The binder, a nanobody, covers a patch of strands, loops and a little helix on NADH:ubiquinone oxidoreductase from Thiomicrospira. All structures and binding effects here are computed rather than measured, and may be mistaken.

Target sequence: MKQHLTPTAEQRLFPNFNQTPGEQAWYFVSDQVMGGVSHGEVHTYAEQGQIQTCLQGQVSLENNGGFIQMQWVLDRGVDLSQFNGFYVDWRGQTPALALHLKTDQLMRPWQSYRYETQVSAQWQRQYIAFTDFAPYRTDAPLDLAHVRRLAVIALGEAGPVQVCVREMGLYRS

Starting nanobody: QVQLVESGGGLVQAGGSLRLSCAASGFTVEDHIMYWYRQAPGKEREWVAAIGAGSGTTEYADSVKGRFTISRDNAKNTVYLQMNSLKPEDTAVYYCYVELNGHYWGQGTQVTVSA

Predicted complex (target, then binder):
Amino acid sequence: MKQHLTPTAEQRLFPNFNQTPGEQAWYFVSDQVMGGVSHGEVHTYAEQGQIQTCLQGQVSLENNGGFIQMQWVLDRGVDLSQFNGFYVDWRGQTPALALHLKTDQLMRPWQSYRYETQVSAQWQRQYIAFTDFAPYRTDAPLDLAHVRRLAVIALGEAGPVQVCVREMGLYRS
Amino acid sequence: QVQLVESGGGLVQAGGSLRLSCAASGFTVEDHIMYWYRQAPGKEREWVAAIGAGSGTTEYADSVKGRFTISRDNAKNTVYLQMNSLKPEDTAVYYCYVELNGHYWGQGTQVTVSA
């Protein structure tokens, strides 16, 4: 039922055609920052005139780990309150998938706002409202003027991961 | 070039004090959450303290609250960790950390607290 949205406007964030494919702002992060042993990588490449970025790797739950992700860093001047949510045109295979948001107001590294979802082998565009993100280990309401990071994350289930994004941005209903 | 350089570590007796510095270059510390982490031998790296962008709201791990103070000098682009009432359990390598378009860690500074 949530696929009844008909956006009146979209603002693309990825790909950014003013940058070369290797300069797109997707960055790999794993649980190695906290002692985990998951591994992977992020690759941005062009194919038949289409840019895509893929998160690929293996999630392990050993050493209190359990994730790999790719992050998009939002400019400080971006105020998301003019929009209703993100759209993501993506596909892949992964045992678990979520979007995480972080604001510059979340002071503890484990805090975020989270939306759990899934993808299929087929390219599909999902529209994900900001109001569908749930706080994780924070009582602070999501402040759309202070969002700094969006993560595409495979979290909590061990196994192989491939998730590819060919377009991502903001929408207004 | 993003770079974080910690200094100020050393050997100190229990009950003593040290101030660590993290000199940053390649970005403006006021615009980001800045963190201190530490890692004791044989243990996982653990979060110690954070200072927020702008207003500089601070947060601390329970094990150091009331004894450690994180602060920032925007003119020097430097973050500090004032450590008071040090305990042998505070012995660790202390790291400055920021998450920008990637993970950036300093090389660390050793703090050793003797009984």
């Amino acid at each position: 039922m949530k696929q009844h949205l008909t956006p009146t406007a979209e603002q693309r964030l990825f790909p950014n055609f003013n940058q070369t494919p290797g300069e797109q702002a997707w960055y790999f992060v794993s649980d190695q920052v906290m002692g985990g042993v998951s591994h992977g990588e992020v690759h941005t490449y062009a194919e038949q005139g289409q840019i895509q970025t893929c998160l690929q790797g293996q999630v392990s739950l050993e050493n209190n780990g359990g994730f790999i992700q790719m992050q998009w860093v939002l400019d400080r001047g971006v105020d998301l309150s003019q929009f209703n949510g993100f759209y993501v045109d993506w596909r892949g295979q992964t045992p678990a998938l979520a979007l995480h948001l972080k604001t510059d107001q979340l002071m503890r590294p484990w805090q975020s706002y989270r939306y759990e979802t899934q993808v299929s082998a087929q390219w599909q565009r999902q529209y994900i409202a900001f109001t569908d993100f749930a706080p994780y280990r924070t009582d602070a309401p999501l402040d759309l003027a202070h969002v700094r990071r969006l993560a595409v994350i495979a979290l909590g289930e061990a196994g192989p991961v491939q998730v590819c994004v060919r377009e991502m941005g903001l929408y207004r209903s | 070039q993003v770079q974080l350089v910690e200094s100020g570590g050393g050997l100190v007796q229990a009950g003593g004090s040290l101030r660590l510095s993290c000199a940053a270059s390649g970005f403006t510390v006021e615009d980001h959450i800045m963190y201190w982490y530490r890692q004791a031998p044989g243990k996982e790296r653990e979060w110690v303290a954070a200072i927020g962008a702008g207003s500089g709201t601070t947060e601390y791990a329970d094990s150091v609250k009331g004894r450690f103070t994180i602060s920032r000098d925007n003119a020097k682009n430097t973050v500090y960790l004032q450590m008071n009432s040090l305990k042998p359990e505070d012995t660790a390598v202390y790291y400055c950390y920021v998450e920008l378009n990637g993970h950036y860690w300093g090389q660390g500074t050793q703090v050793t607290v003797s009984a």

Numbering runs sequentially along each chain, not by an antibody scheme. Each step mutates the parent sequence, the best design so far. Residues are the binder's unless marked as the target's.

Problem: Characterise the predicted outcome of N101V+G102V, in CDR3. The starting design has no reliable pose, so its contacts are unknown.

Solution: Impaired binding is predicted. The variant cannot be placed reliably either, leaving the cause unclear.

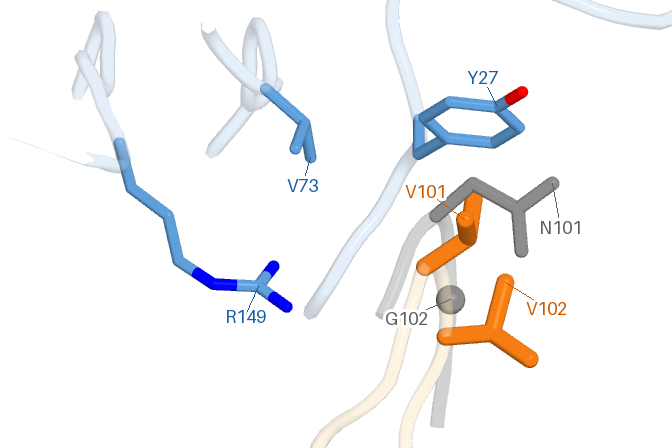
N101V+G102V, with old side chains gray, new ones orange, and target Tyr27, Val73 and Arg149 blue. Only one of the repeated predictions is pictured each time, with dashes for its possible hydrogen bonds; the text counts only contacts that most of the models share.

Problem: E99K reverses a CDR3 charge. Is it predicted to bind better or worse than the parent sequence?

Solution: Worse; predicted binding drops, with no trustworthy pose to explain why.

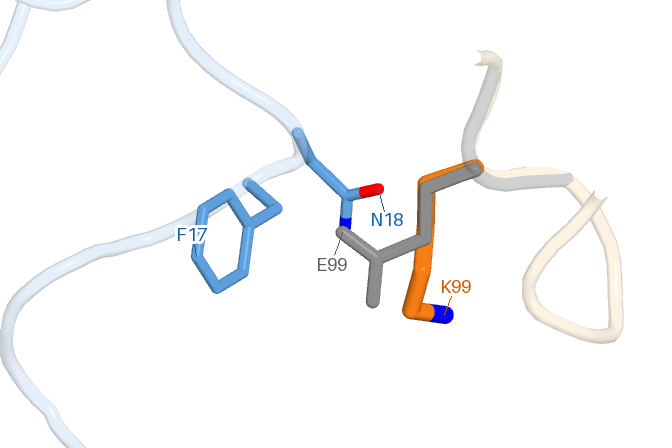
E99K near target Phe17 and Asn18, with the old binder laid onto the new pose.

Problem: Would I51Y+G52D+A53H+N101D, spanning CDR2 and CDR3, be expected to bind less well?

Solution: Yes, weaker binding is predicted. Its contacts remain uncertain.

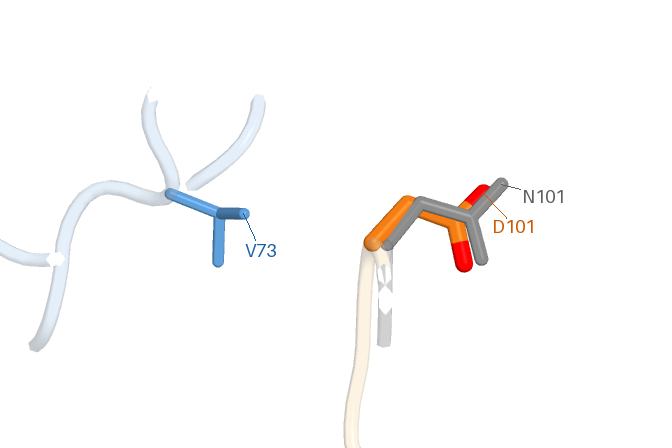
N101D near target Val73, with the old binder laid onto the new pose.

Problem: Characterise the outcome of D31R+E59A, which removes acids from CDR1 and CDR2.

Solution: Modelled binding is impaired, again without a dependable pose.

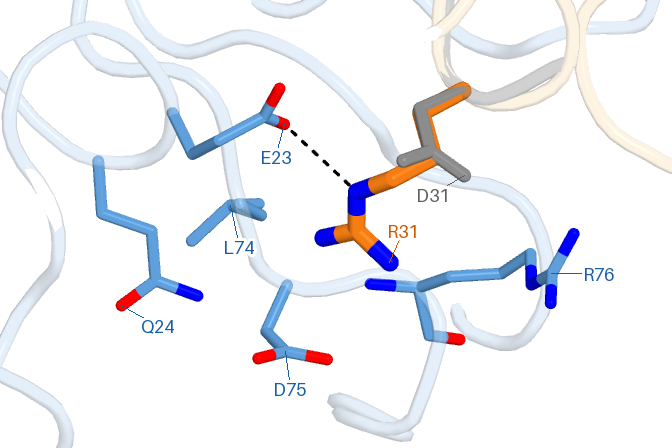
D31R near target Glu23, Asp75 and Arg76, with the old binder laid onto the new pose.

Problem: N101Y+H103V changes two CDR3 residues. Is it predicted to bind better or worse?

Solution: Far better, as predicted binding goes, and it becomes the parent sequence. A credible pose appears, with Val103 against target Val29 and Tyr101 grazing target Tyr27 and Val73. Hydrophobic side chains probably suit these nonpolar strand residues, though neither mutation is tested alone.

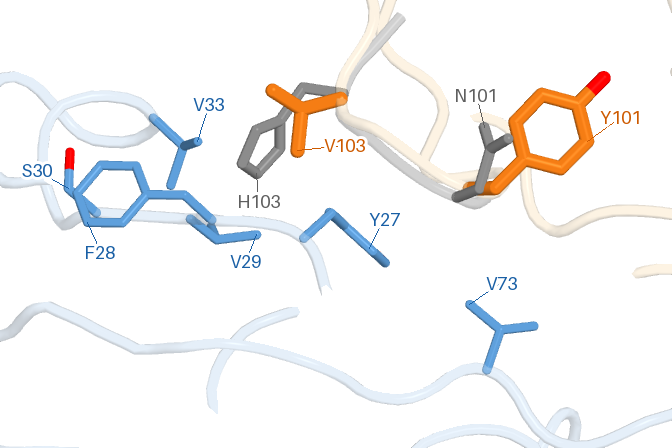
N101Y+H103V with target Tyr27, Val29 and Val73.

Problem: The backbone of Glu99 hydrogen-bonds to target Arg149. Would E99Q be expected to bind less well?

Solution: No, it is predicted to bind about as well, and is not kept. Gln99 retains the bond and rests against the arginine, suggesting the negative charge is dispensable.

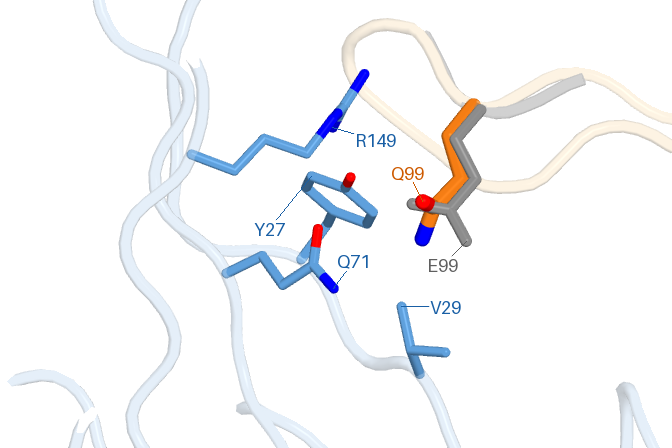
E99Q with target Tyr27, Gln71 and Arg149.

Problem: Characterise D31Q+Y101L. Asp31 bonds through its backbone to target Arg76, and Tyr101 grazes target Tyr27 and Val73.

Solution: Predicted binding is impaired. Gln31 keeps the bond, while Leu101 lies against target Glu23 and Val73. Losing the aromatic ring or the acid could be responsible.

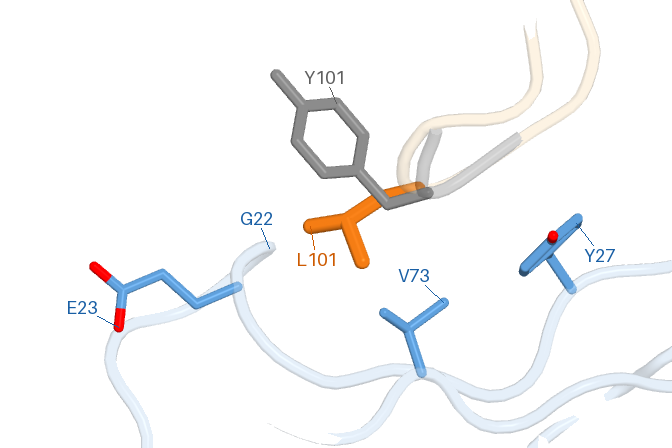
Y101L with target Glu23, Tyr27 and Val73.

Problem: Thr57 in CDR2 brushes target Met107. Is T57R predicted to bind better or worse?

Solution: Better; predicted binding improves, and the mutation is carried forward. Arg57 hydrogen-bonds to the backbone of target Gln105, probably because its long side chain reaches an acceptor that threonine cannot.

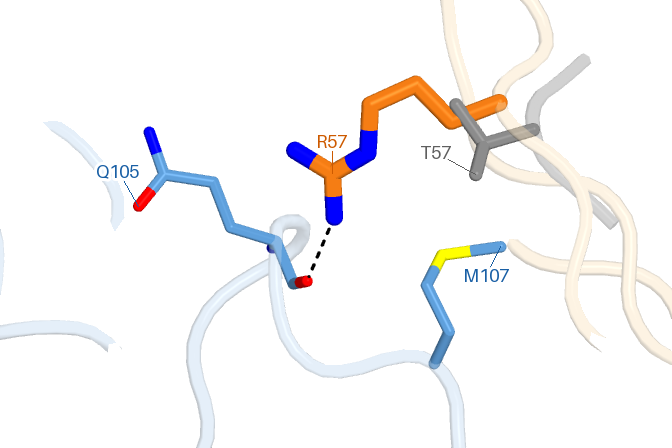
T57R with target Gln105 and Met107.

Problem: Would D31S+R57S+L100Y+V103T be expected to bind less well? Asp31 forms a salt bridge with target Arg76, Arg57 bonds to target Gln105, the Leu100 backbone bonds to target Tyr27 and Arg149, and Val103 meets target Val29.

Solution: Yes, weaker binding is predicted. The bridge and those bonds vanish, as does packing between Tyr101 and target Gln24, although Thr103 keeps its contact. New contacts from Tyr97 to target Val33 and Glu99 to target Gln71 apparently fail to compensate.

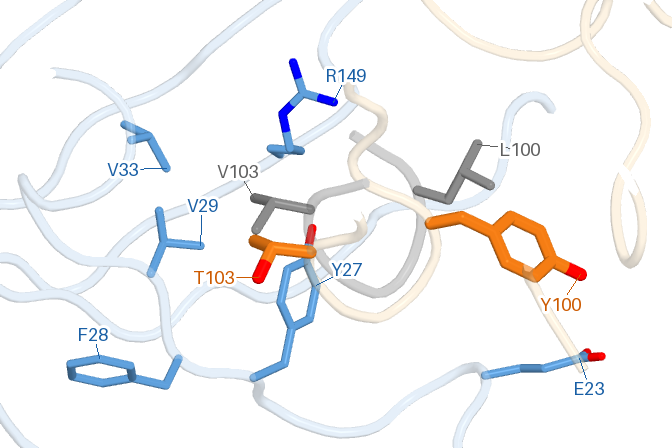
L100Y+V103T with target Glu23, Tyr27, Val29 and Arg149.

Problem: Characterise H32N+I33N+A50R+R57N. His32 has no stable contact; Ile33, Ala50 and Arg57 engage target Asp104, Met107 and Gln105, respectively.

Solution: Predicted binding is severely impaired, and the pose becomes unreliable. Polar or bulky replacements may spoil the fit of CDR1 and CDR2 against this target loop.

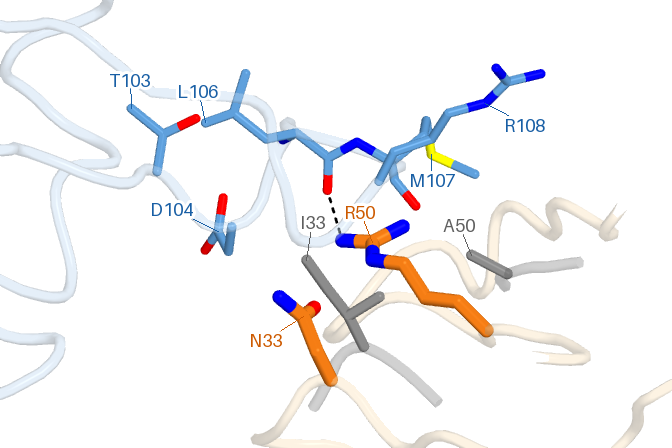
I33N+A50R with target Asp104 and Met107.

Problem: Is H32Y+G102E predicted to bind better or worse? His32 lacks a steady partner, and Gly102 skims target Tyr27.

Solution: Worse; computed binding drops. Glu102 and Tyr101 both settle against target Tyr27, while Tyr101 leaves target Gln24. Placing a charge against an aromatic surface may be costly.

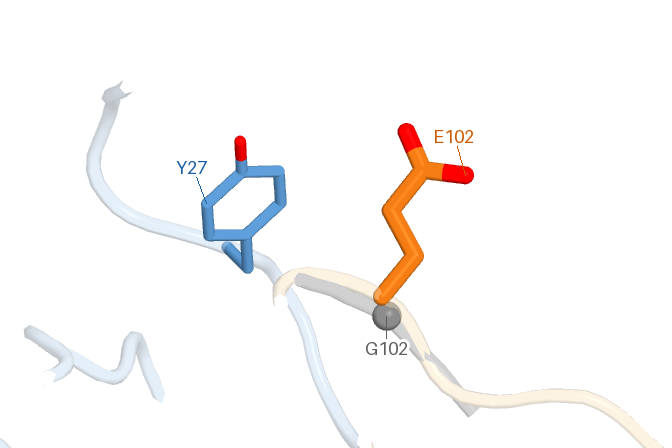
G102E with target Tyr27.

Problem: Would D31E+A53S+G54Y+E99Q be expected to bind less well? Asp31 pairs with target Arg76, the Glu99 backbone bonds to target Arg149, and CDR2's Ala53 and Gly54 make no lasting contact.

Solution: No, it is predicted to bind better, and becomes the parent sequence. Glu31 loses the salt bridge, Ser53 brushes target Asp104, Tyr54 finds no steady partner, and Gln99 keeps the bond. These contacts do not explain the gain.

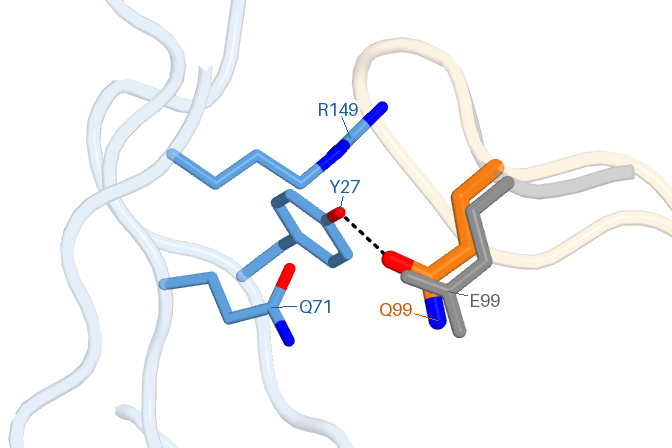
E99Q with target Tyr27, Gln71 and Arg149.

Problem: Characterise S55T, at a CDR2 position with no persistent target contact.

Solution: Predicted binding is essentially unchanged, so the parent sequence stays. Thr55 also lacks a partner. Glu31 and Tyr54 now engage target Arg76, and Leu100 bonds to target Tyr27, without evident benefit.

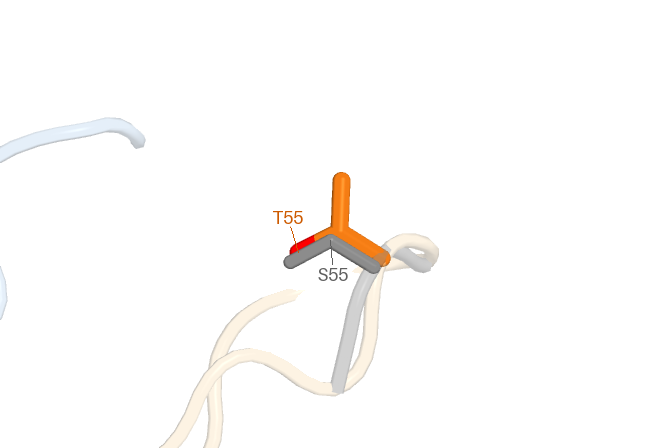
S55T, with no target residue close enough to draw.

Problem: His32 still has no steady contact. Is H32Y alone predicted to bind better or worse?

Solution: Neither; predicted binding is about the same, and the mutation is not kept. Tyr32 only grazes target Arg149. This points to G102E as the earlier liability, although the parent sequence differs.

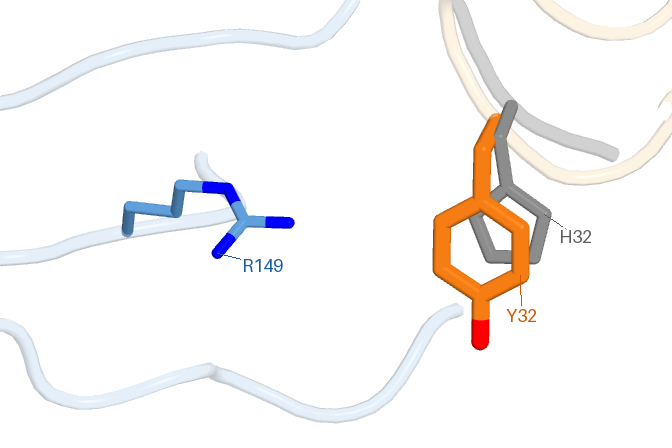
H32Y with target Arg149.

Problem: Would I51L+Y97F+Q99E+L100F be expected to bind less well? Ile51 brushes target Met107, Tyr97 brushes target Val33, and the Gln99 and Leu100 backbones bond to target Arg149.

Solution: Yes, less well as modelled. Leu51 keeps its light contact and Glu99 adds a salt bridge to the arginine, but Phe100 loses its bond, Phe97 disengages, and Ile33 leaves target Met107. Both aromatics tried at position 100 lose backbone bonding, so a ring may fit poorly there.

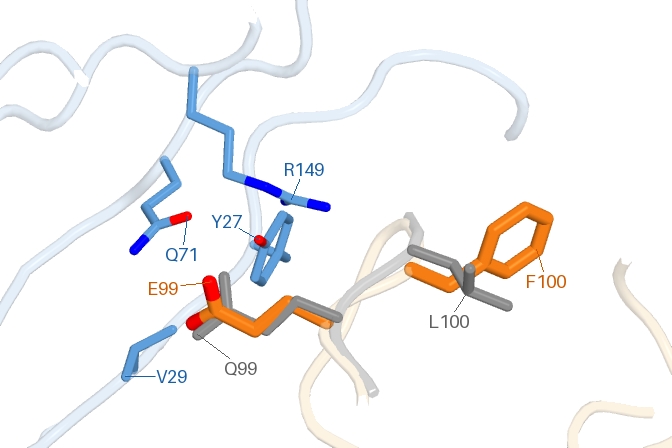
Q99E+L100F with target Tyr27, Gln71 and Arg149.

Problem: Characterise H32N+Q99E+Y101F+V103Y. His32 has no stable partner; Gln99, Tyr101 and Val103 contact target Arg149, Val73 and Val29, respectively.

Solution: Predicted binding is greatly impaired. Yet those contacts persist, Glu99 adds a salt bridge to target Arg149 and a bond to target Tyr27, Phe101 reaches target Gln24, and Tyr103 reaches target Val33. The contacts leave the drop unexplained; excess bulk at position 103 is one possibility.

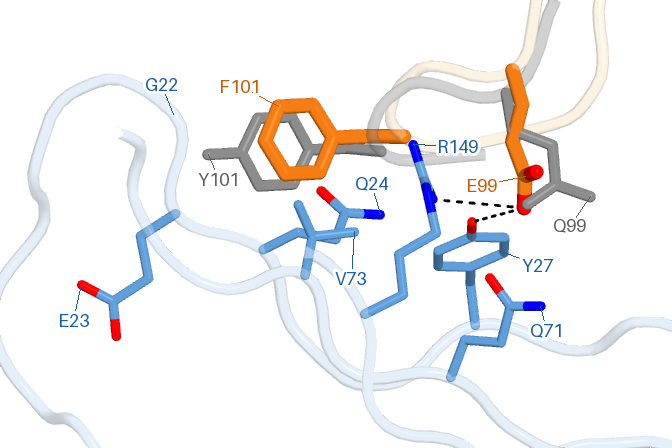
Q99E+Y101F with target Gln24, Tyr27, Val73 and Arg149.

Problem: Is G52Y+E59Y+Y101K+G102Y predicted to bind better or worse? Gly52 skims target Met107, while Glu59 lies against it and pairs with target Arg108. Tyr101 rests on target Val73, and Gly102 grazes target Tyr27.

Solution: Far worse; predicted binding falls and no reliable pose remains. Crowding at the glycines, a lost salt bridge and a charge beside valine could each contribute.

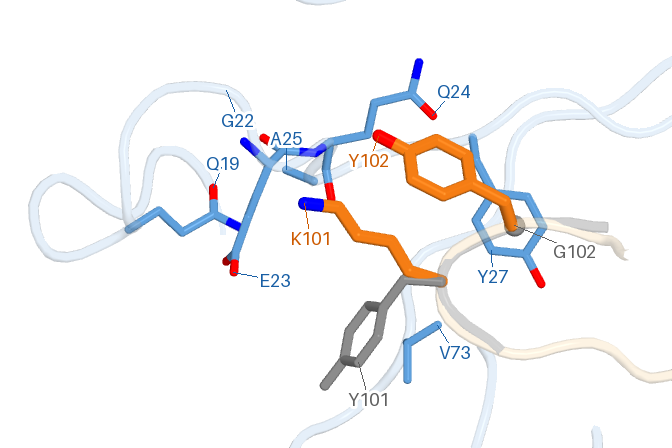
Y101K+G102Y laid onto the earlier design's pose, with target Gln24, Tyr27 and Val73.

Problem: Would I33V+G52F+E59Q+Q99E be expected to bind less well? Ile33, Gly52 and Glu59 border target Met107; Ile33 also meets target Asp104, Glu59 pairs with target Arg108, and Gln99 bonds to target Arg149.

Solution: Yes, much weaker binding is predicted, and the pose is uncertain. As in the previous step, a ring replaces Gly52 and position 59 loses its charge, suggesting that one or both changes are harmful.

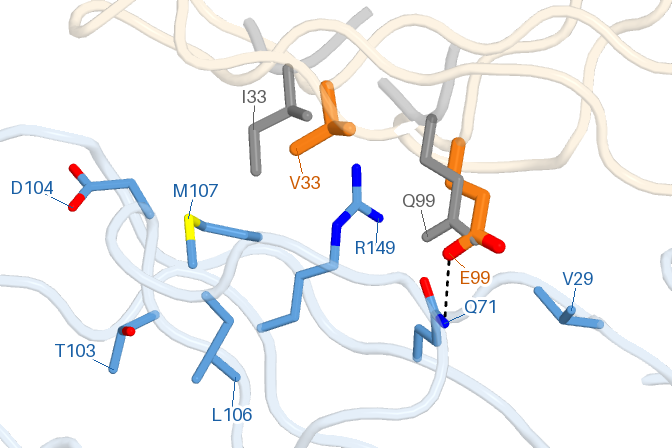
I33V+Q99E with target Asp104, Met107 and Arg149.

The best design carries D31E+A53S+G54Y+T57R+E99Q+N101Y+H103V. It has a confidently modelled interface and is predicted to bind far better than the start.

Final sequence: QVQLVESGGGLVQAGGSLRLSCAASGFTVEEHIMYWYRQAPGKEREWVAAIGSYSGRTEYADSVKGRFTISRDNAKNTVYLQMNSLKPEDTAVYYCYVQLYGVYWGQGTQVTVSA

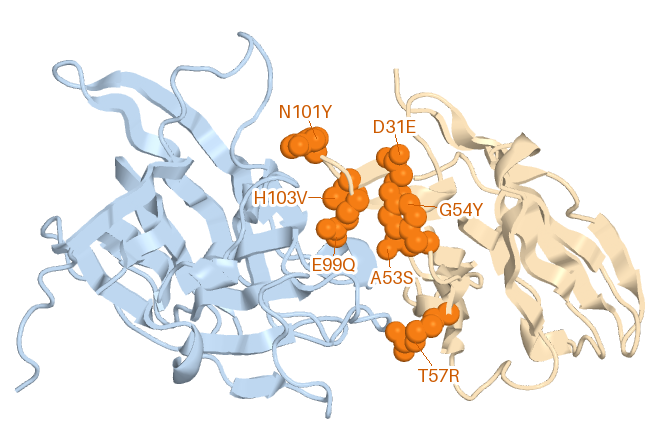
The final complex, with the target pale blue, the binder pale orange, and side chains that differ from the start as orange spheres.

Against the target's strands, the predictions favor Tyr101 and a compact, hydrophobic Val103, covering target Val73 and Val29, with the Gln99 and Leu100 backbones bonding to target Arg149. Along the neighbouring loop they favor nonpolar Ile33 against target Asp104 and Met107, a long hydrogen-bond donor, Arg57, reaching target Gln105, and acidic Glu59 pairing with target Arg108.

Framework residues, never mutated here, complete the modelled interface. Glu44 hydrogen-bonds to target Asn64, Trp47 covers target Arg108, Pro109 and Trp110, the Tyr60 backbone bonds to target Arg108, and Trp105 rests on target Val33.

The predictions disfavor variants with rings at binder positions 52, 100 or 103, larger residues at 50 or 102, or replacements for Ile33, Arg57, Glu59 or Tyr101, although these warnings come from combined mutations. Extra contacts alone, even salt bridges, do not ensure better predicted binding.